Side-chain replacements in a minibinder against a Myxococcus ParB/Sulfiredoxin domain-containing protein

The starting design, a 63-residue minibinder, laid two helices against its target, a ParB/Sulfiredoxin domain-containing protein from Myxococcus. All structures and effects on binding came from prediction, not experiment.

Target: MDYSDHVVEVHPFEIFPRHEVRDAARLERIATSMAVDGWVGRPLLAIGDQGVTGSHRLAAARRLGVEVPVVVVDECERLTLAPRDGGADVYFDGVRLFEEEQFLAAFAELGLAVAVSLLNDEMAANNAE

Starting binder: ALEAVRELRRSIARELGHQYTRAVNAGDDASAARFEQQDKDNGSDFLEFKIRYRERMRRERRQ

In silico complex, binder last:
Amino acid sequence: MDYSDHVVEVHPFEIFPRHEVRDAARLERIATSMAVDGWVGRPLLAIGDQGVTGSHRLAAARRLGVEVPVVVVDECERLTLAPRDGGADVYFDGVRLFEEEQFLAAFAELGLAVAVSLLNDEMAANNAE
Amino acid sequence: ALEAVRELRRSIARELGHQYTRAVNAGDDASAARFEQQDKDNGSDFLEFKIRYRERMRRERRQ
């Protein structure tokens, strides 16, 4: 499944980060690269307005005012958002999701092949670091 | 109605994002923090609106 056909470009303030950015050095490296080349690589993954991947890339884009490519999974009866300060918690069948494997399992159960593919690529990239 | 509110939320987020970037470029950390907080508040307001909207739609379908 080629997720590039499902990408929308949005301002980075439209997407809530999943995590606080804790690695300042990684953020600075990404921001430096993005200032020169813009957004490069795979899009972000979000559920509605809530980001799932790419918190450091999102923070860099926010700093620079650069639009971000995003694949958006729609909320549904089984996959819901609950507000929290600065974003939302994600629930699948009433169970709060925390880890990437949980998101992957939820997307697979819902038959969301594009989201599964994108999250797998994100996890593979993170492991190769 | 939901789409109109979503677009208003997005428009406000874009404006706050522009102001945030200007503050960061000027080294004005206090203003950058204020704009970021205003965006968090704007996003939270929209999330609360979505929940209330869905509840209203569900009730109206039962009637």

The binder's first helix set Arg9, Arg10 and Arg14 around target Glu14, while Ala13, Leu16 and Tyr20 lay against target Phe13. On the second helix, Asp39 paired with target Arg62, Leu47 and Ile51 rested on target Pro83, and Lys50 and Arg54 formed salt bridges with target Glu75.

1. A13M/E36Q was predicted to impair binding severely. Binder Ala13 had fitted against target Phe13 and Glu14, while Glu36 only grazed the target. The variant could not be placed reliably, so no new contacts could be read. Methionine may have been too bulky, but neither replacement was tried alone.

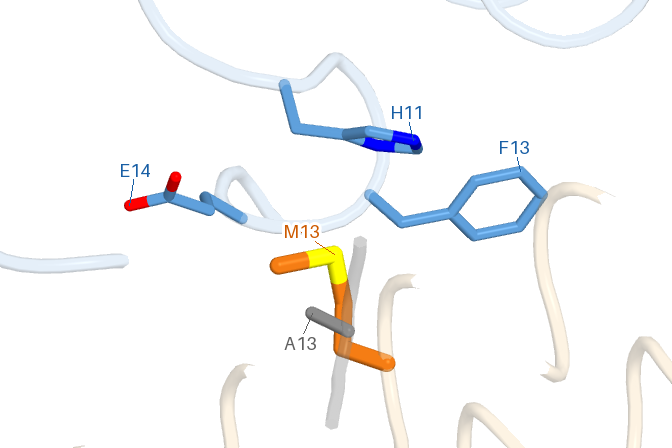
A13M beside target His11, Phe13 and Glu14, with the old side chain gray, the new one orange and target residues blue. Only one of the repeated predictions is pictured each time, with dashes for its possible hydrogen bonds; some don't hold up in repeat predictions, and the text doesn't count them.

2. R14Q/L47V was predicted to improve binding and became the best design so far. Binder Gln14 held target Glu14 by a hydrogen bond in place of a salt bridge. The shorter Val47 left target Phe16 but lay along the strand at Leu81, Ala82 and Pro83, possibly a snugger fit. This trial did not separate their contributions.

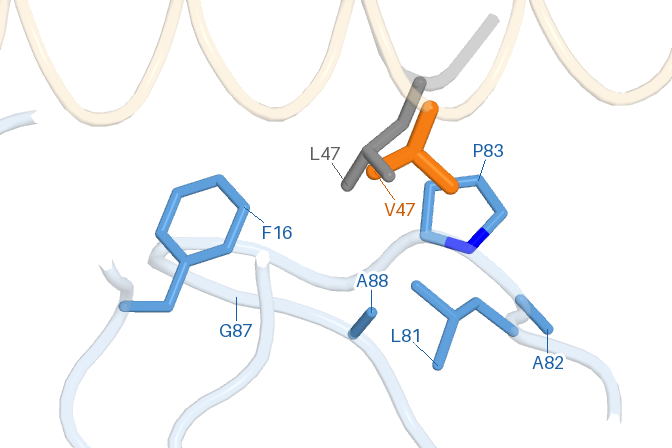
L47V with target Phe16, Leu81, Ala82 and Pro83.

3. Y20V was a far poorer predicted binder. Binder Tyr20 had spanned target Phe13 and Arg62, whereas valine reached only Phe13, and neighboring Thr21 lost its hold on the target too. The broad ring was probably needed to cover both the aromatic and the long arginine side chain.

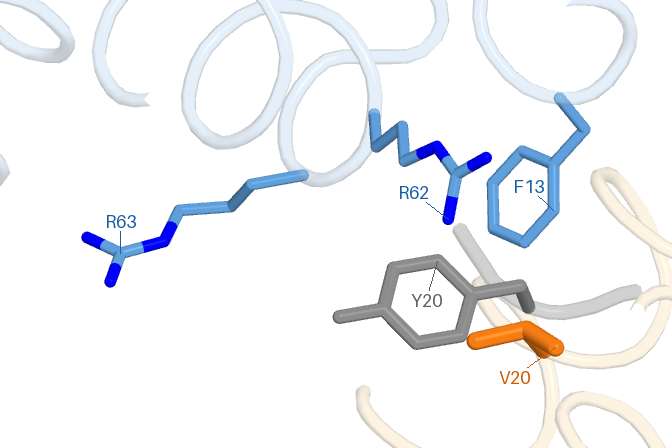
Y20V with target Phe13, Arg62 and Arg63.

4. R9Y/G43W underperformed badly in silico. On the binder's first helix, Tyr9 gave up arginine's salt bridge with target Asp49. On the second, Trp43 filled space that glycine had left empty, touching target Phe16, Asp49, Gln50, Leu81, Gly87 and Ala88. Lost charge, an oversized ring or both could have outweighed that packing.

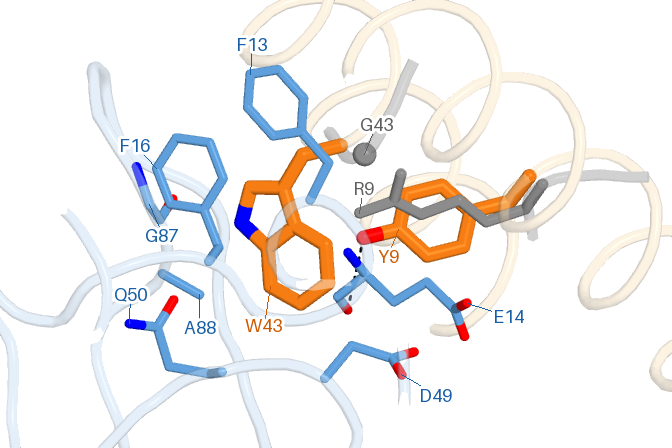
R9Y/G43W with target Glu14, Phe16, Asp49, Gln50, Gly87 and Ala88.

5. R10K left predicted binding about the same and was not kept. Binder Lys10 still lay against target Glu14 but lacked arginine's salt bridge, suggesting that this particular pairing mattered little.

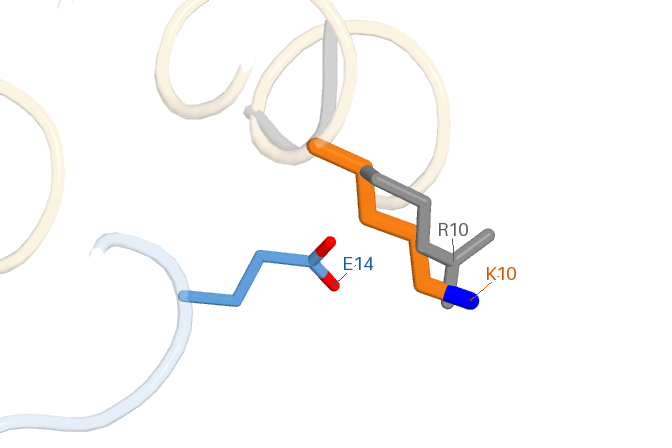
R10K with target Glu14.

6. G43Y was expected to enhance affinity greatly, making it the best design so far. Where binder Gly43 had merely brushed target Phe16, tyrosine nestled among Phe16, Asp49, Gln50, Gly87 and Ala88 and hydrogen-bonded to Gln50. A ring with a polar tip seemed well matched to this partly polar hollow. Binder Arg10 also gained a salt bridge with target Asp49.

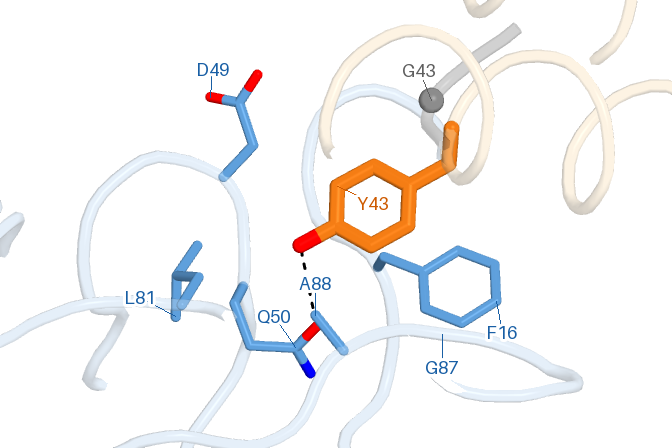
G43Y with target Phe16, Asp49, Gln50, Gly87 and Ala88.

7. Q14R/R54E outperformed the best design so far in silico and took its place. Restoring binder Arg14 restored the salt bridge with target Glu14. Glu54, however, exchanged a salt bridge with target Glu75 for a close approach of like charges, normally unfavorable. Binder Arg6 now paired with target Asp49 and Glu75, perhaps compensating.

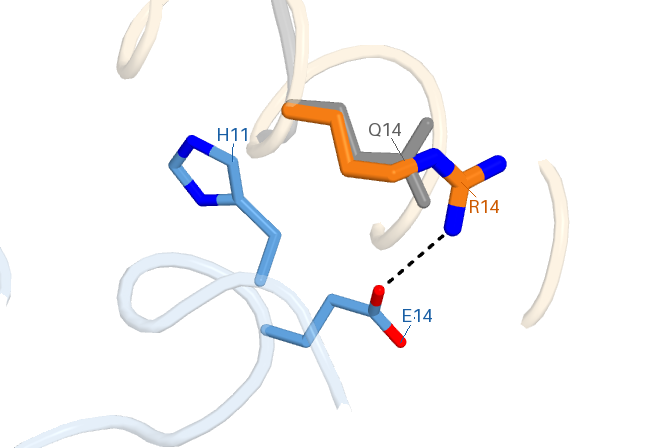
Q14R with target His11 and Glu14.

8. E54R made no appreciable predicted difference, so Glu54 stayed. Binder Arg54 regained target Glu75 while Arg6 lost it, as though either arginine could serve. With this reversal neutral, the previous gain was most likely due to Arg14.

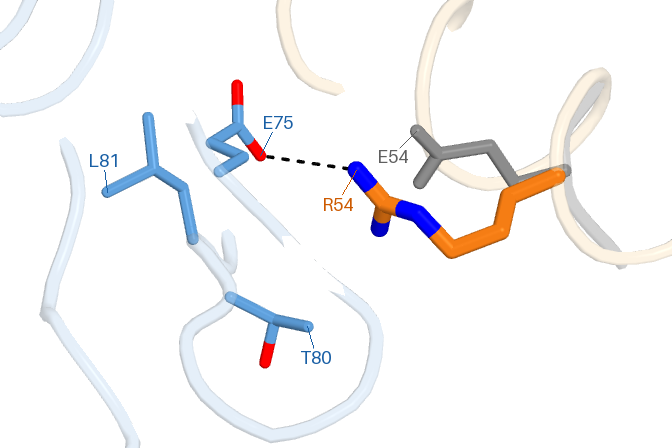
E54R with target Glu75, Thr80 and Leu81.

9. For D39N, the predicted effect was negative. Binder Asn39 hydrogen-bonded to the backbone of target Phe13 but lost aspartate's salt bridge with Arg62, and binder Tyr20 slipped off target Arg62 and Arg63. Because the two side chains are nearly the same size, the missing charge was the likely cause.

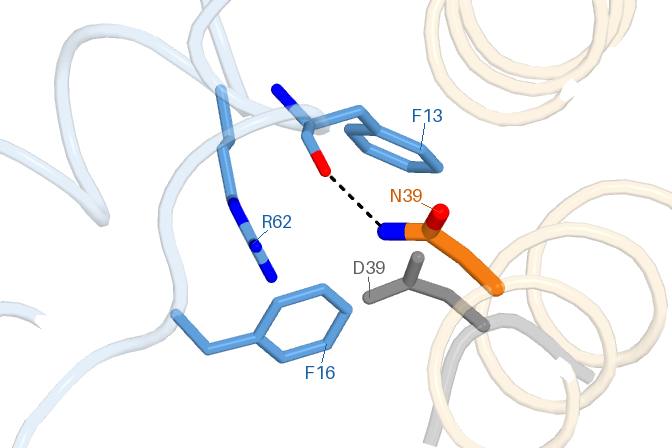
D39N with target Phe13, Phe16 and Arg62.

10. Q38L/K40R was neutral for predicted binding and was set aside. Binder position 38 made no lasting target contact as either glutamine or leucine, and Arg40 leaned on target Phe16 just as lysine had.

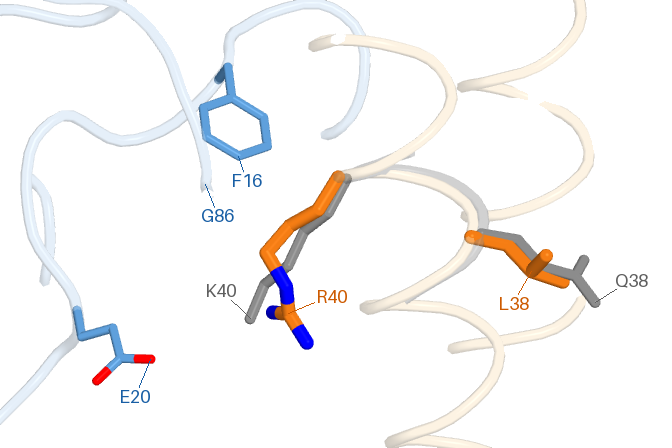
Q38L/K40R with target Phe16, Glu20 and Gly86.

11. R9Y/T21A was expected to reduce affinity. Binder Arg9 had hydrogen-bonded to the backbone of target Phe13 and Glu14 and paired with Asp49; tyrosine simply rested against Asp49. Binder Ala21 lacked threonine's hydrogen bond to the backbone of target Arg62. Either loss might have been responsible.

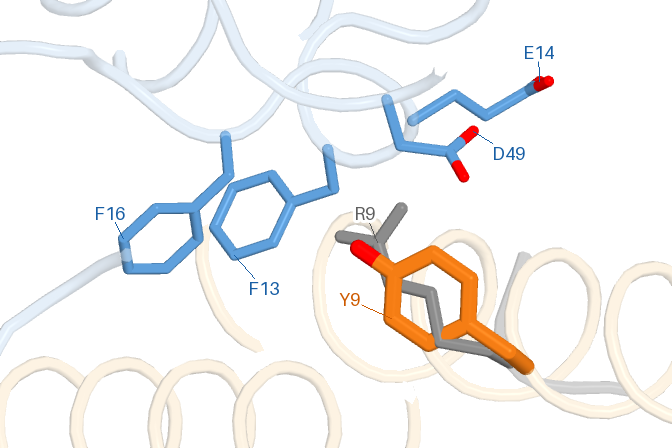
R9Y with target Phe13, Glu14, Phe16 and Asp49.

12. D39N/E54R was a poorer predicted binder. Binder Arg54 paired with target Glu75, again displacing Arg6, while Asn39 again lacked the salt bridge with target Arg62. Given the single replacements in trials 8 and 9, Asn39 probably accounted for the decline.

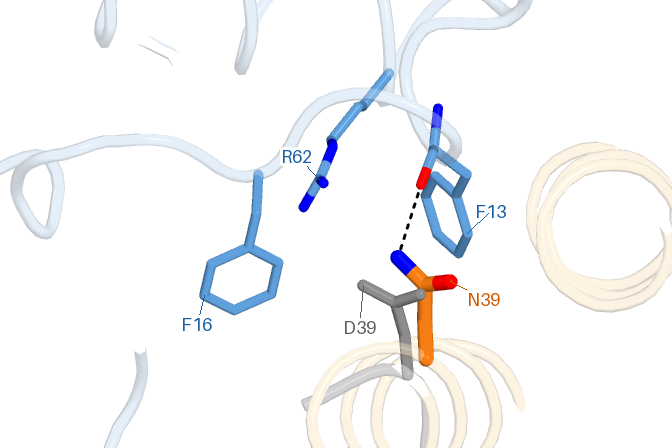
D39N with target Phe13, Phe16 and Arg62.

13. R9Y/D39N was predicted to impair binding. Binder Tyr9 and Asn39 each hydrogen-bonded to the target backbone, but the salt bridges with target Asp49 and Arg62 from these positions were gone. Binder Glu36 picked up target Arg62, evidently without making up the loss. D39N alone had already underperformed, so this said little about Tyr9.

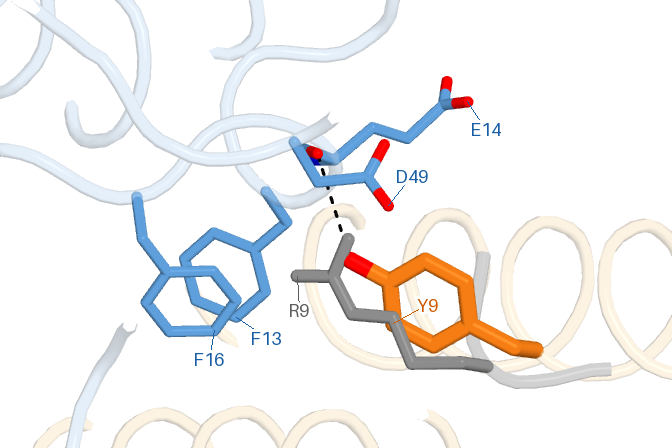
R9Y with target Phe13, Glu14, Phe16 and Asp49.

14. T21A left expected affinity essentially unchanged and was not adopted. Binder Ala21 lost both the hydrogen bond to the backbone of target Arg62 and the packing against Gly65. These contacts thus appeared dispensable, which pointed to R9Y as the liability in trial 11.

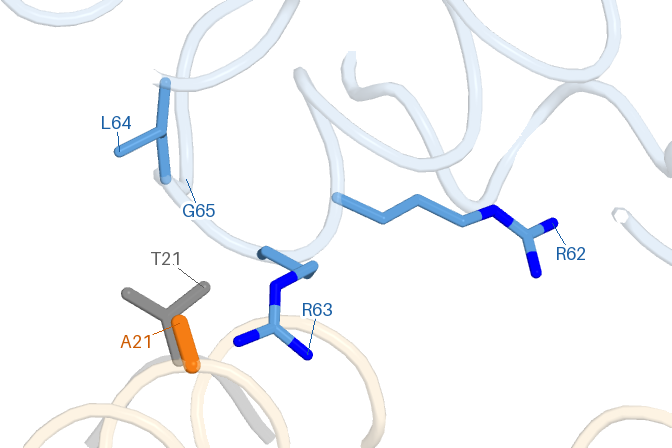
T21A with target Arg62, Arg63, Leu64 and Gly65.

15. The predicted effect of R10N/A13P was strongly negative. Binder Asn10 lost arginine's salt bridge with target Asp49 and scarcely reached Glu14. Pro13 still touched target Phe13, but proline lacks the amide hydrogen a helix needs. Distortion might explain why binder Arg6 also lost its salt bridges, though the two replacements were not separated.

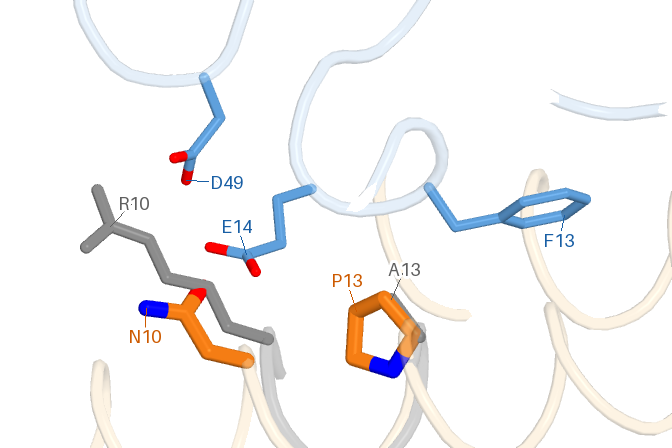
R10N/A13P with target Phe13, Glu14 and Asp49.

16. D39E/Y43F underperformed in silico. Binder Glu39 kept the negative charge yet made no salt bridge with target Arg62, perhaps being too long to align. Phe43 still filled the hollow but had no hydroxyl for target Gln50. Either change, or both, could have caused the decline.

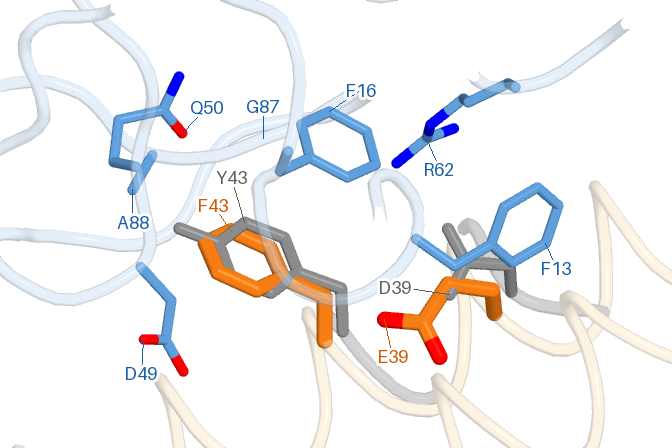
D39E/Y43F with target Phe13, Phe16, Gln50 and Arg62.

17. K40R neither improved nor impaired predicted binding noticeably and was not retained. As in trial 10, binder Arg40 preserved the contact with target Phe16, so either long, basic side chain seemed adequate.

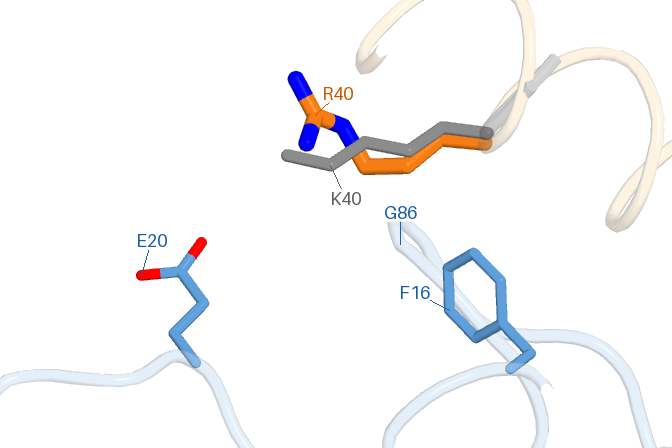
K40R with target Phe16, Glu20 and Gly86.

The overall best was the design from trial 7, which differed from the start by G43Y/L47V/R54E. It was a far better predicted binder than the starting design, with a confidently modelled interface.

Final binder: ALEAVRELRRSIARELGHQYTRAVNAGDDASAARFEQQDKDNYSDFVEFKIRYEERMRRERRQ

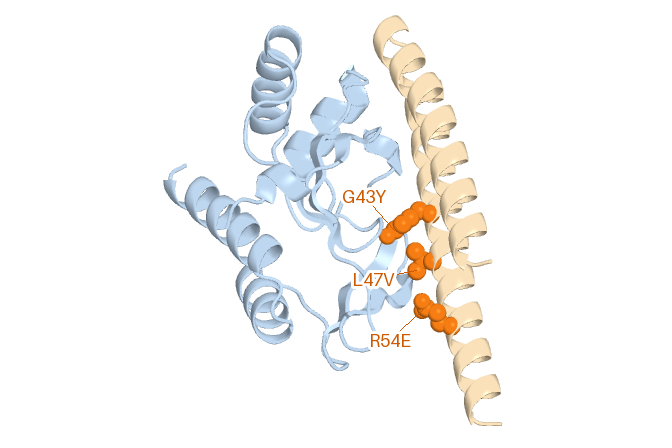
The final complex, with the target pale blue, the binder pale orange and side chains that differ from the start as orange spheres.

For this target, the predictions favored filling the hollow by its Phe16 and Gln50 with tyrosine at binder position 43, the largest gain seen. Around target Phe13 and Arg62, they favored a broad ring at binder position 20 and a short acid at 39. For the acidic patch at target Glu14 and Asp49, they favored arginine at binder positions 9 and 14, with Arg6 and Arg10 adding salt bridges. Nonpolar Val47 and Ile51 on the binder covered target Pro83, although valine's benefit was never isolated. The binder tolerated lysine or arginine at 10 and 40, alanine at 21, leucine at 38 and either charge at 54.

The predictions argued against shrinking binder Tyr20, neutralizing Asp39 or replacing Arg9 with tyrosine. Methionine or proline at 13, asparagine at 10, glutamine at 36, glutamate at 39 and tryptophan or phenylalanine at 43 appeared only in losing pairs, so they were suspect but not individually ruled out.